User: What chemical problem does this site on a Chloroflexota N-acetyltransferase pose for a nanobody?

Reply: It mixes arginines and glutamates with exposed aromatic rings and prolines, so a binder must accommodate charged and greasy surfaces side by side. All structures and binding effects here are computed, with nothing made or measured.

User: Here are the sequences, each numbered sequentially rather than by an antibody scheme.

Target: MLEIRPATFEEILNLRHEVLRAGRPLESAYYPGDESGAGAHWGAWSGGELAACVSLYTVEGPSTQLRGAATAPQWRNRGIGEALMRTAIAAWWADTSAPRDLWCNARVAAITLYERLGFIPEGERFEFPQVGPHQRMRWVAP

Starting nanobody: QVQLQESGGGLVQAGGSLRLSCAASGNLFRFQDSGWYRQAPGKEREFVAAISYRGKTTYADSVKGRFTISRDNAKNTVYLQMNSLKPEDTAVYYCASDYGDYWGQGTQVTVSS

Structure prediction before any mutation:
Amino acid sequence: MLEIRPATFEEILNLRHEVLRAGRPLESAYYPGDESGAGAHWGAWSGGELAACVSLYTVEGPSTQLRGAATAPQWRNRGIGEALMRTAIAAWWADTSAPRDLWCNARVAAITLYERLGFIPEGERFEFPQVGPHQRMRWVAP
Amino acid sequence: QVQLQESGGGLVQAGGSLRLSCAASGNLFRFQDSGWYRQAPGKEREFVAAISYRGKTTYADSVKGRFTISRDNAKNTVYLQMNSLKPEDTAVYYCASDYGDYWGQGTQVTVSS
């Protein structure tokens, strides 16, 4: 049975680090606003285990950035990350005080997932040589 | 909220040198990969140089041997030393960090013949 709910930074930090920043210092998994409590974090639990996480941040422009989407390896390919992100996006959209724009930087390999969530590519791809190509994507309201 | 601020651009004669700086708040560059990109008018943005969080450097072929990327963690600043500049190096130079989640506003470099 899958539980999707808002989470604290402490609840999601280790999964984010293990999946997105493996082999790097723990501090590499801190995003701006996390230490001050400004991020809106979400988790998906299965059997008491955190299976996936994602976070939303208000950034300059003003817009909302979706970051830190991570699914534990043993929980991948079960739709958990997608379900988590749909719930988080729906909650953000329902919050009339939130900025109207939602965007992410997606690894090229994950573009199809973000397209199913309603994101479209925006602008040109870019690359850091040891990480691979990335694509900025913007969410389009239904 | 993180801001990347480039500086050090300007007009220089061919064969000259410039040093670009990219400053950020906090400890961003200590824990993240960073890099420089450039965009000439009417062209796509292209990779110039990158430095990993551990200090490993990578360069575009067009700048190898002329440009050097470095980092000063105490100042939370990344640098691009550009030597033996050519007119084809003329562009707006952008600093980027953390897989492109953070970009600067750009600094103009103009190399006259």

Each round mutates the best design so far. What does Phe31→Leu/Tyr99→Gln do?

Reply: In the binder's CDR1, Phe31 rests on target Pro25, Glu27 and Ser28; in CDR3, Tyr99 lies against target Arg21 and Val131. Predicted binding is essentially unchanged, so the starting design stays. Leu31 loses Pro25, Gln99 loses Arg21, and binder Gln32 gives up its hydrogen bonds. Binder Leu28 reaches target Tyr31, perhaps compensating.

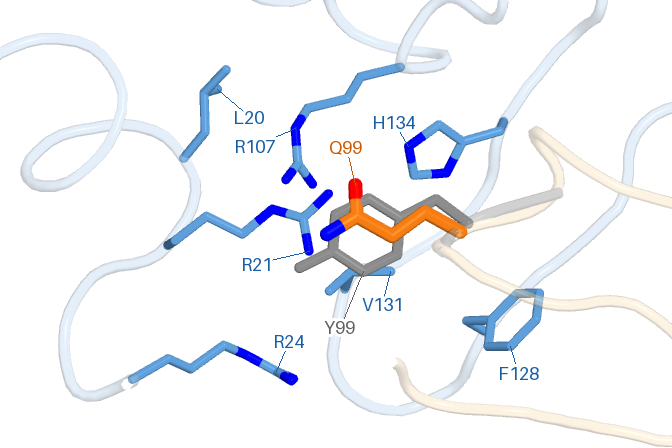
Tyr99→Gln near target Arg21 and Val131, with the old side chain gray, the new one orange and the target blue. In every panel, a dashed line is a polar contact in that particular model; the description keeps to bonds found in a majority of the models.

User: And Ser34→Asp/Ser97→Arg?

Reply: These serines, in CDR1 and CDR3, only graze target Phe128. The variant is predicted to bind far more weakly, with no reliable placement on the target. Larger, charged groups may fit badly beside that ring, though either mutation could be responsible.

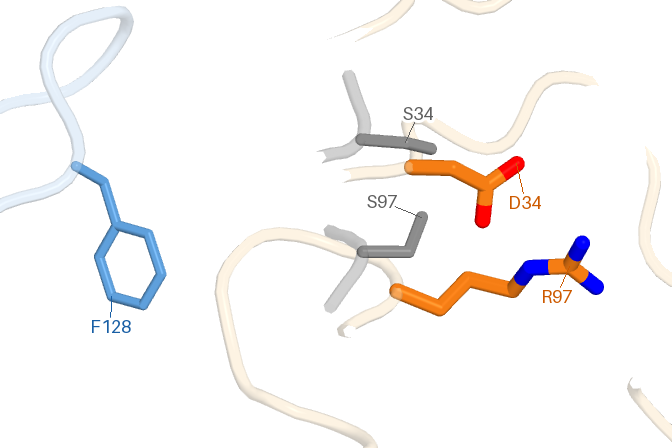
Ser34→Asp/Ser97→Arg beside target Phe128.

User: What about Tyr99→Leu alone?

Reply: Tyr99 contacts target Arg21 and Val131, and replacing it is expected to reduce affinity. Leucine keeps Val131 and adds His134, while binder Asp33 meets target Phe128. Contact with Arg21 disappears, possibly because a branched chain covers arginine less well than a flat ring.

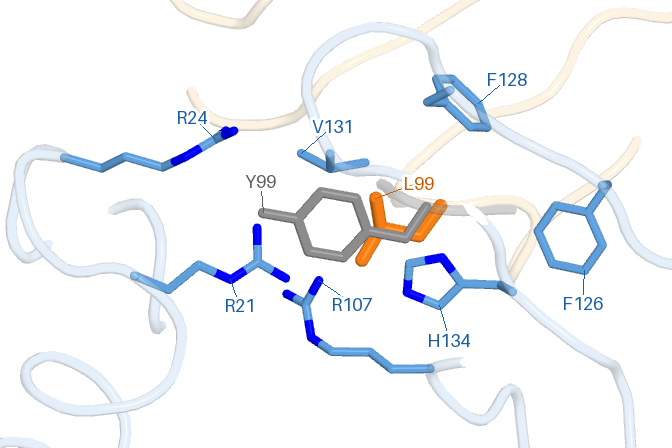
Tyr99→Leu near target Arg21, Val131 and His134.

User: How does Tyr99→His/Asp101→Thr fare?

Reply: Besides removing that tyrosine, it replaces CDR3's Asp101, which hydrogen-bonds to target Gln65 and Asn105 and forms a salt bridge with Arg67. Predicted affinity decreases. His99 hydrogen-bonds to Arg21 and keeps Val131, but Thr101 retains only Asn105. Binder Phe31 also loses Pro25, and Gln32 loses Arg21, so the cost may be shared.

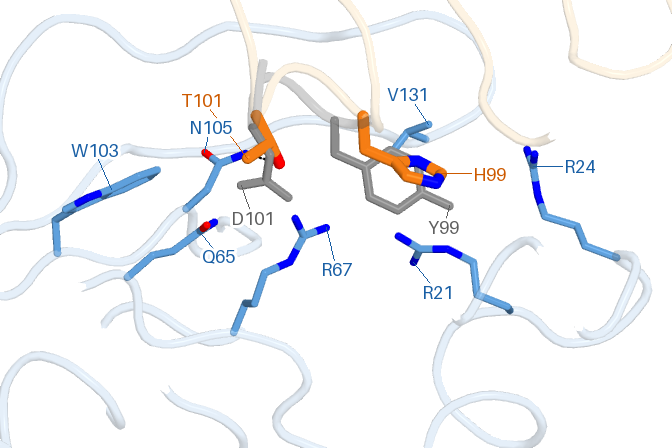
Tyr99→His/Asp101→Thr with target Arg21, Arg67 and Asn105.

User: What happens with Tyr53→Arg?

Reply: Tyr53, in CDR2, leans on target Arg24 and Pro25. The mutation is predicted to be strongly deleterious, and no dependable complex emerges. It probably sacrifices ring packing while bringing positive charge up to Arg24.

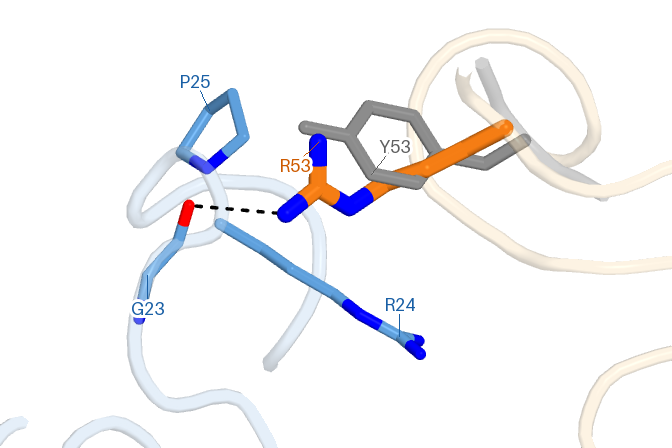
Tyr53→Arg beside target Arg24 and Pro25.

User: And Asp98→Tyr?

Reply: This CDR3 aspartate forms salt bridges with target Arg21 and Arg67. Predicted binding is sharply reduced, leaving the binder's position uncertain. Tyrosine is bulkier and cannot balance the arginines' charge, which likely explains the loss.

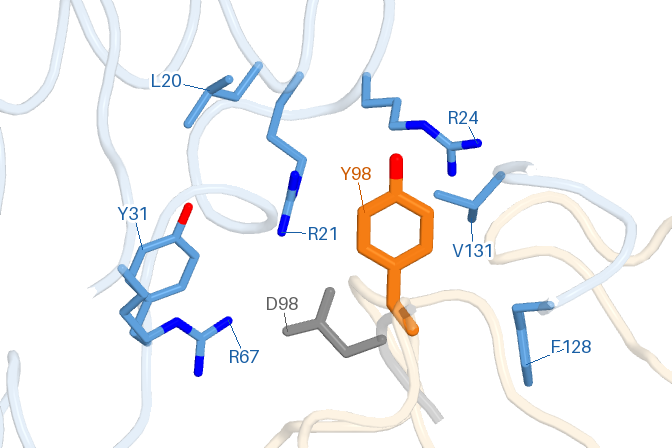
Asp98→Tyr near target Arg21 and Arg67.

User: What does Asp101→Trp do?

Reply: It removes the polar links to target Gln65, Arg67 and Asn105. The variant is predicted to bind more tightly and becomes the best design so far. The indole spreads over those same residues plus target Trp103 and Cys104, and binder Asp33 gains contact with Phe128. Broad packing across these strands seems to make up for the salt bridge.

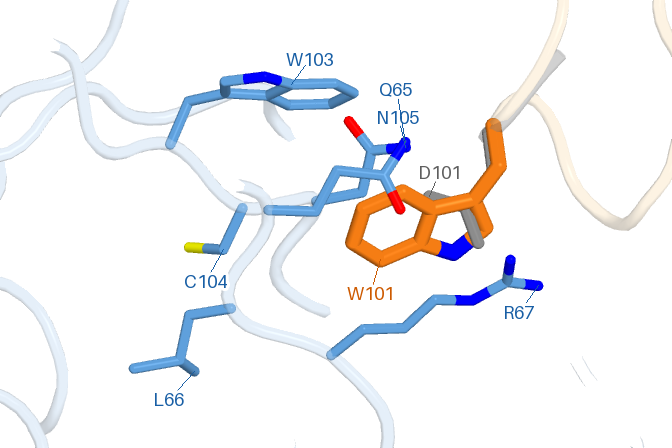
Asp101→Trp against target Gln65, Arg67, Trp103 and Asn105.

User: With Trp101 in place, what about Asp33→Lys/Tyr99→Ile?

Reply: CDR1's Asp33 pairs with target Arg24 and touches Phe128. Tyr99 now contacts Arg21, Arg24 and Val131, hydrogen-bonding to Arg24. Predicted affinity decreases steeply, and the docking is unreliable. Charge reversal beside Arg24 is a plausible cause, but losing the ring may contribute.

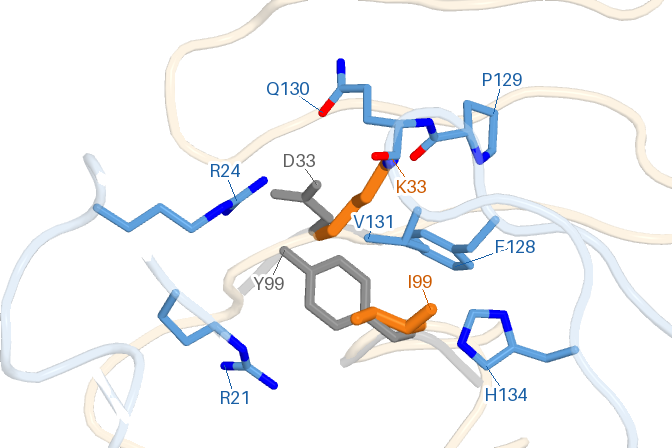
Asp33→Lys/Tyr99→Ile laid onto the earlier design's pose, near target Arg21, Arg24 and Val131.

User: And Tyr99→Arg?

Reply: Again the ring against target Arg21, Arg24 and Val131 goes. This design is predicted to bind more weakly. Arg99 keeps Val131 but sits close to target Arg21, Arg24 and Arg107. Repulsion probably outweighs a new hydrogen bond from binder Thr58 to target Gln130.

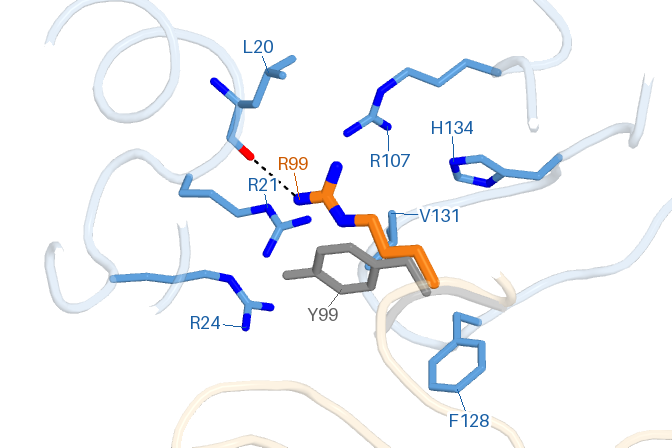
Tyr99→Arg among target Arg21, Arg24, Arg107 and Val131.

User: How about Asp33→Glu?

Reply: Asp33 has its salt bridge to target Arg24 and its contact with Phe128. Lengthening it is predicted to be deleterious. Glutamate keeps Phe128 but loses the bridge, although binder Phe31's backbone picks up a hydrogen bond to Arg24. Reach apparently matters as well as charge.

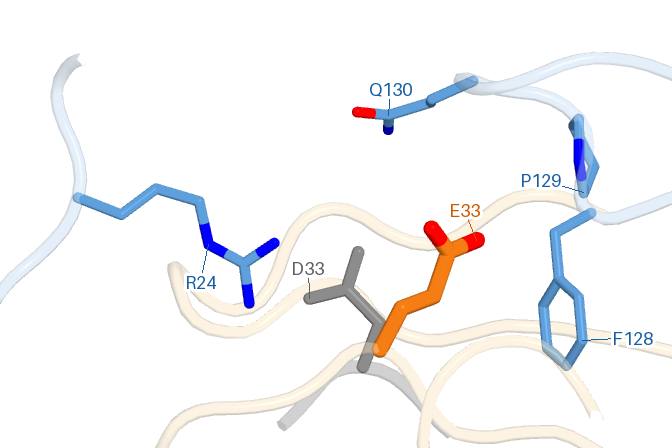
Asp33→Glu near target Arg24 and Phe128.

User: What does Lys56→Tyr do?

Reply: Lys56, in CDR2, just brushes target Gln130. The mutation is expected to reduce affinity greatly, and no trustworthy binding geometry results. Such a faint contact does not explain the effect.

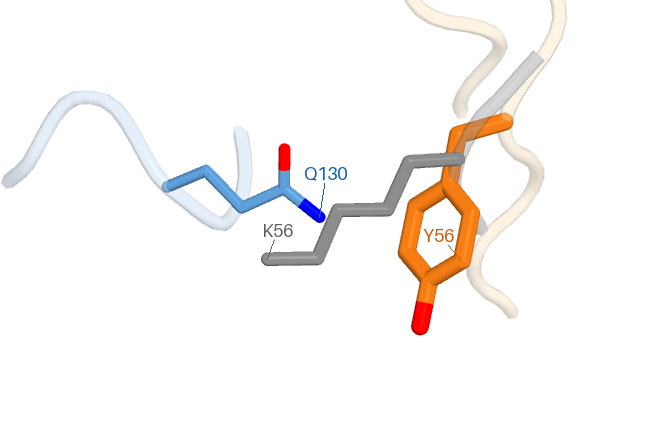
Lys56→Tyr beside target Gln130.

User: And Leu28→Val?

Reply: In this design, CDR1's Leu28 has no consistent partner on the target. The change is predicted to be neutral and is not kept. Valine only skims target Pro32, so little seems to be gained or lost.

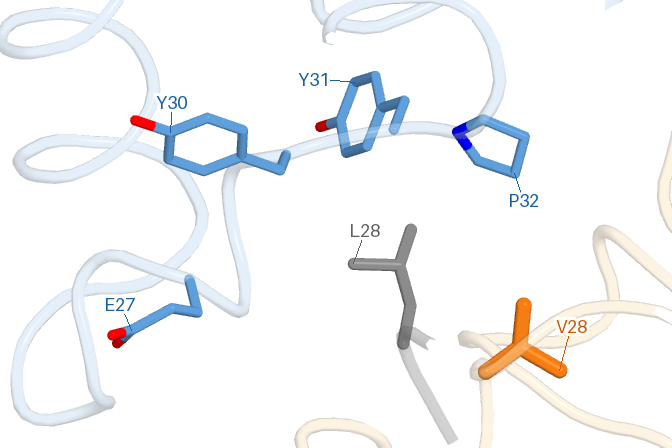
Leu28→Val near target Tyr30, Tyr31 and Pro32.

User: What about Gln32→Met/Tyr99→Phe?

Reply: CDR1's Gln32 has no stable target contact here, while Tyr99 touches Arg21, Arg24 and Val131 and hydrogen-bonds to Arg24. Predicted binding is improved, and both mutations carry forward. Phe99 loses the hydrogen bond but keeps the packing and adds Phe128, which binder Asp33 releases. Binder Asn27 gains a hydrogen bond to target Glu35, and Met32 finds no steady partner. Better ring packing may help, but neither mutation is tried alone.

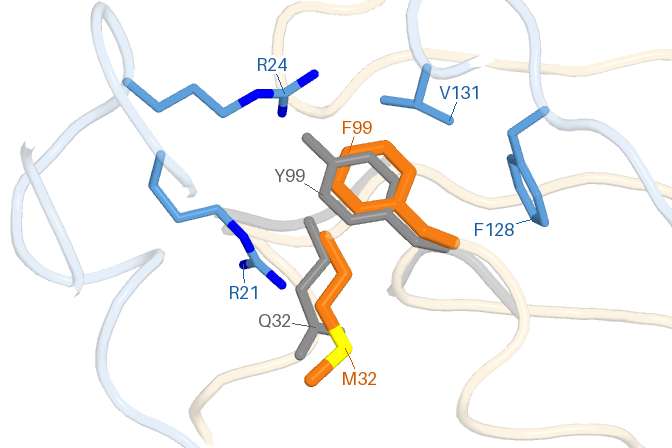
Gln32→Met/Tyr99→Phe with target Arg21, Arg24, Phe128 and Val131.

User: How does Arg54→Lys/Trp101→Ser fare?

Reply: Arg54, in CDR2, makes no lasting target contact; Trp101 covers the patch around target Gln65, Arg67 and Asn105. Predicted affinity decreases. Lys54 stays unengaged, and Ser101 only hydrogen-bonds to Arg67. Binder Tyr37 gains packing on target Glu127, but backbone hydrogen bonds from binder Arg45 to Glu124 and Gly100 to Asn105 vanish. Serine is the likelier cause, though it is not isolated.

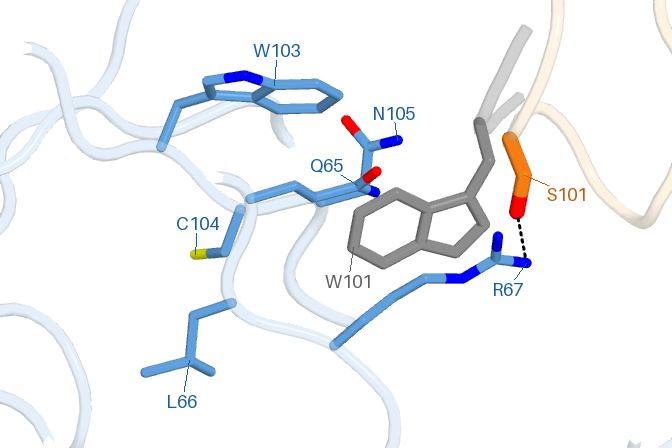
Trp101→Ser near target Gln65, Arg67 and Asn105.

User: And Leu28→Ile?

Reply: In the best design so far, Leu28 now nestles against target Tyr30, Tyr31 and Pro32. The variant is predicted to bind much more weakly. Isoleucine holds none of those contacts, perhaps because it branches nearer the backbone. Valine branches there too, but was tried when this position was disengaged.

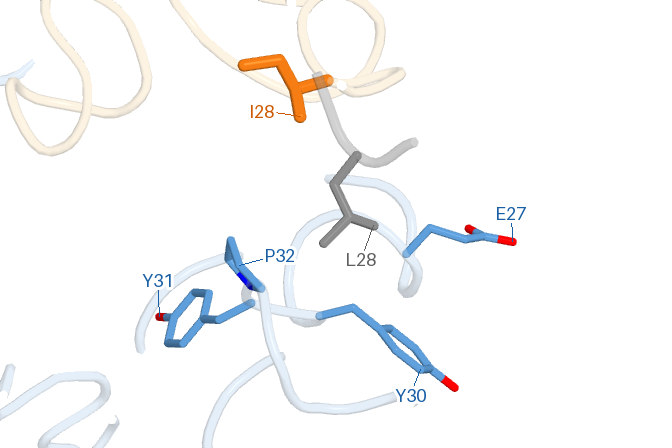
Leu28→Ile beside target Tyr30, Tyr31 and Pro32.

User: What about Leu28→Ala/Asp98→Ser?

Reply: This replaces both the leucine on that loop and the aspartate bridging target Arg21 and Arg67. Predicted binding is severely reduced, with no convincing arrangement of the complex. Either loss might suffice, judging by the single mutations at these positions.

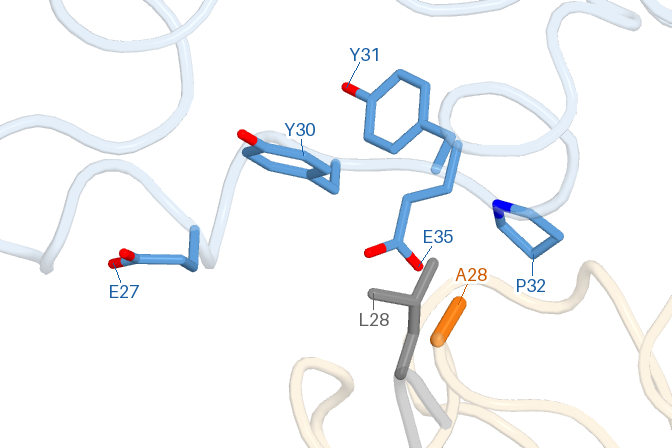
Leu28→Ala near target Tyr30, Tyr31 and Pro32.

User: What does the reversion Trp101→Asp do?

Reply: It takes the indole off target Gln65, Arg67, Trp103, Cys104 and Asn105. Predicted binding is about unchanged, so Trp101 stays. Aspartate restores its hydrogen bonds and the Arg67 salt bridge, while binder Asn27 loses target Glu35. Tryptophan's earlier advantage therefore seems to depend on the surrounding sequence.

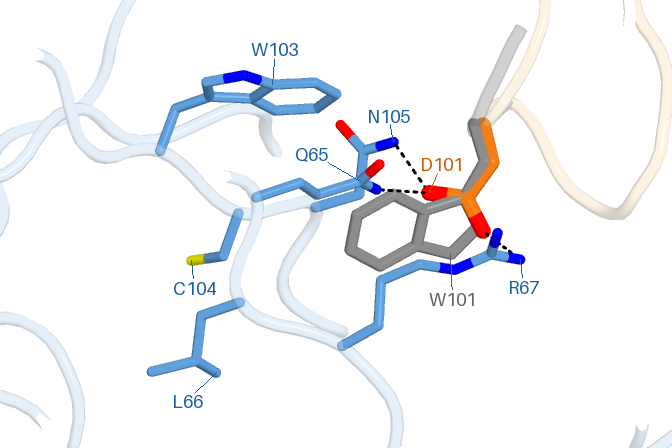
Trp101→Asp with target Gln65, Arg67 and Asn105.

User: And Ser52→Asp?

Reply: Ser52, in CDR2, has no persistent contact with the target. The mutation is expected to enhance affinity and is kept. Asp52 has no such contact either, so direct interactions do not explain the gain. Loop shape or long-range attraction to the target's arginines might.

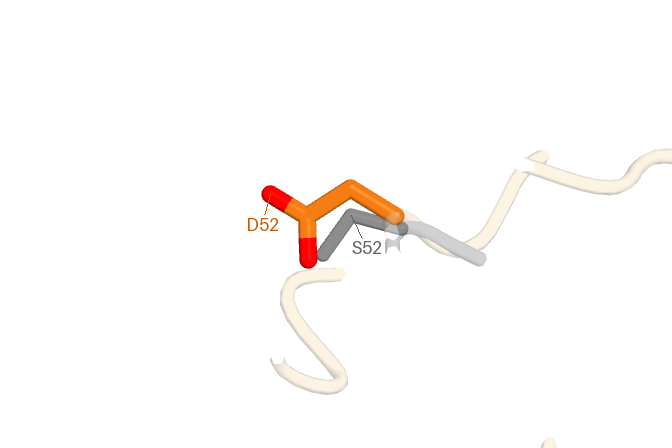
Ser52→Asp, with no target residue close enough to be drawn.

User: Which design is best overall, and what does this target want?

Reply: The best carries Gln32→Met/Ser52→Asp/Tyr99→Phe/Asp101→Trp. It is predicted to bind far more tightly than the starting nanobody, with a confidently modelled interface.

Final nanobody: QVQLQESGGGLVQAGGSLRLSCAASGNLFRFMDSGWYRQAPGKEREFVAAIDYRGKTTYADSVKGRFTISRDNAKNTVYLQMNSLKPEDTAVYYCASDFGWYWGQGTQVTVSS

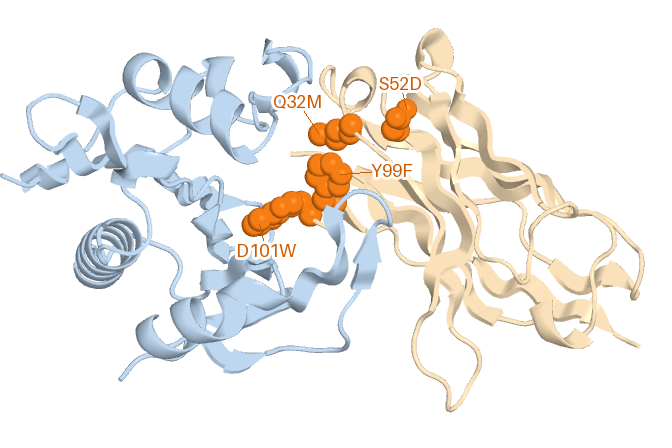
The whole final complex, with the target pale blue, the binder pale orange and side chains that differ from the start as orange spheres.

The predictions favor short acidic side chains facing the target's arginines: binder Asp98 for Arg21 and Arg67, and Asp33 for Arg24. They also favor aromatic rings alongside, with Tyr53 on target Arg24 and Pro25, and Phe99 among Arg21, Arg24, Phe128 and Val131, although glutamine at 99 is tolerated in one paired change. Position 101 accepts either tryptophan's broad packing or aspartate's polar network. Position 28 prefers leucine once it engages target Tyr30, Tyr31 and Pro32.

Binder Phe31 on target Pro25 and the framework residues Tyr37, Phe47 and Trp103 along target Phe126 to Pro129 provide further modelled support, though those framework positions are never varied. Asp52 is favored for unclear reasons.

The predictions argue against positive charge near the target's arginines, a longer acid at 33, replacing Asp98, tyrosine at 56, and charging both small serines beside target Phe128.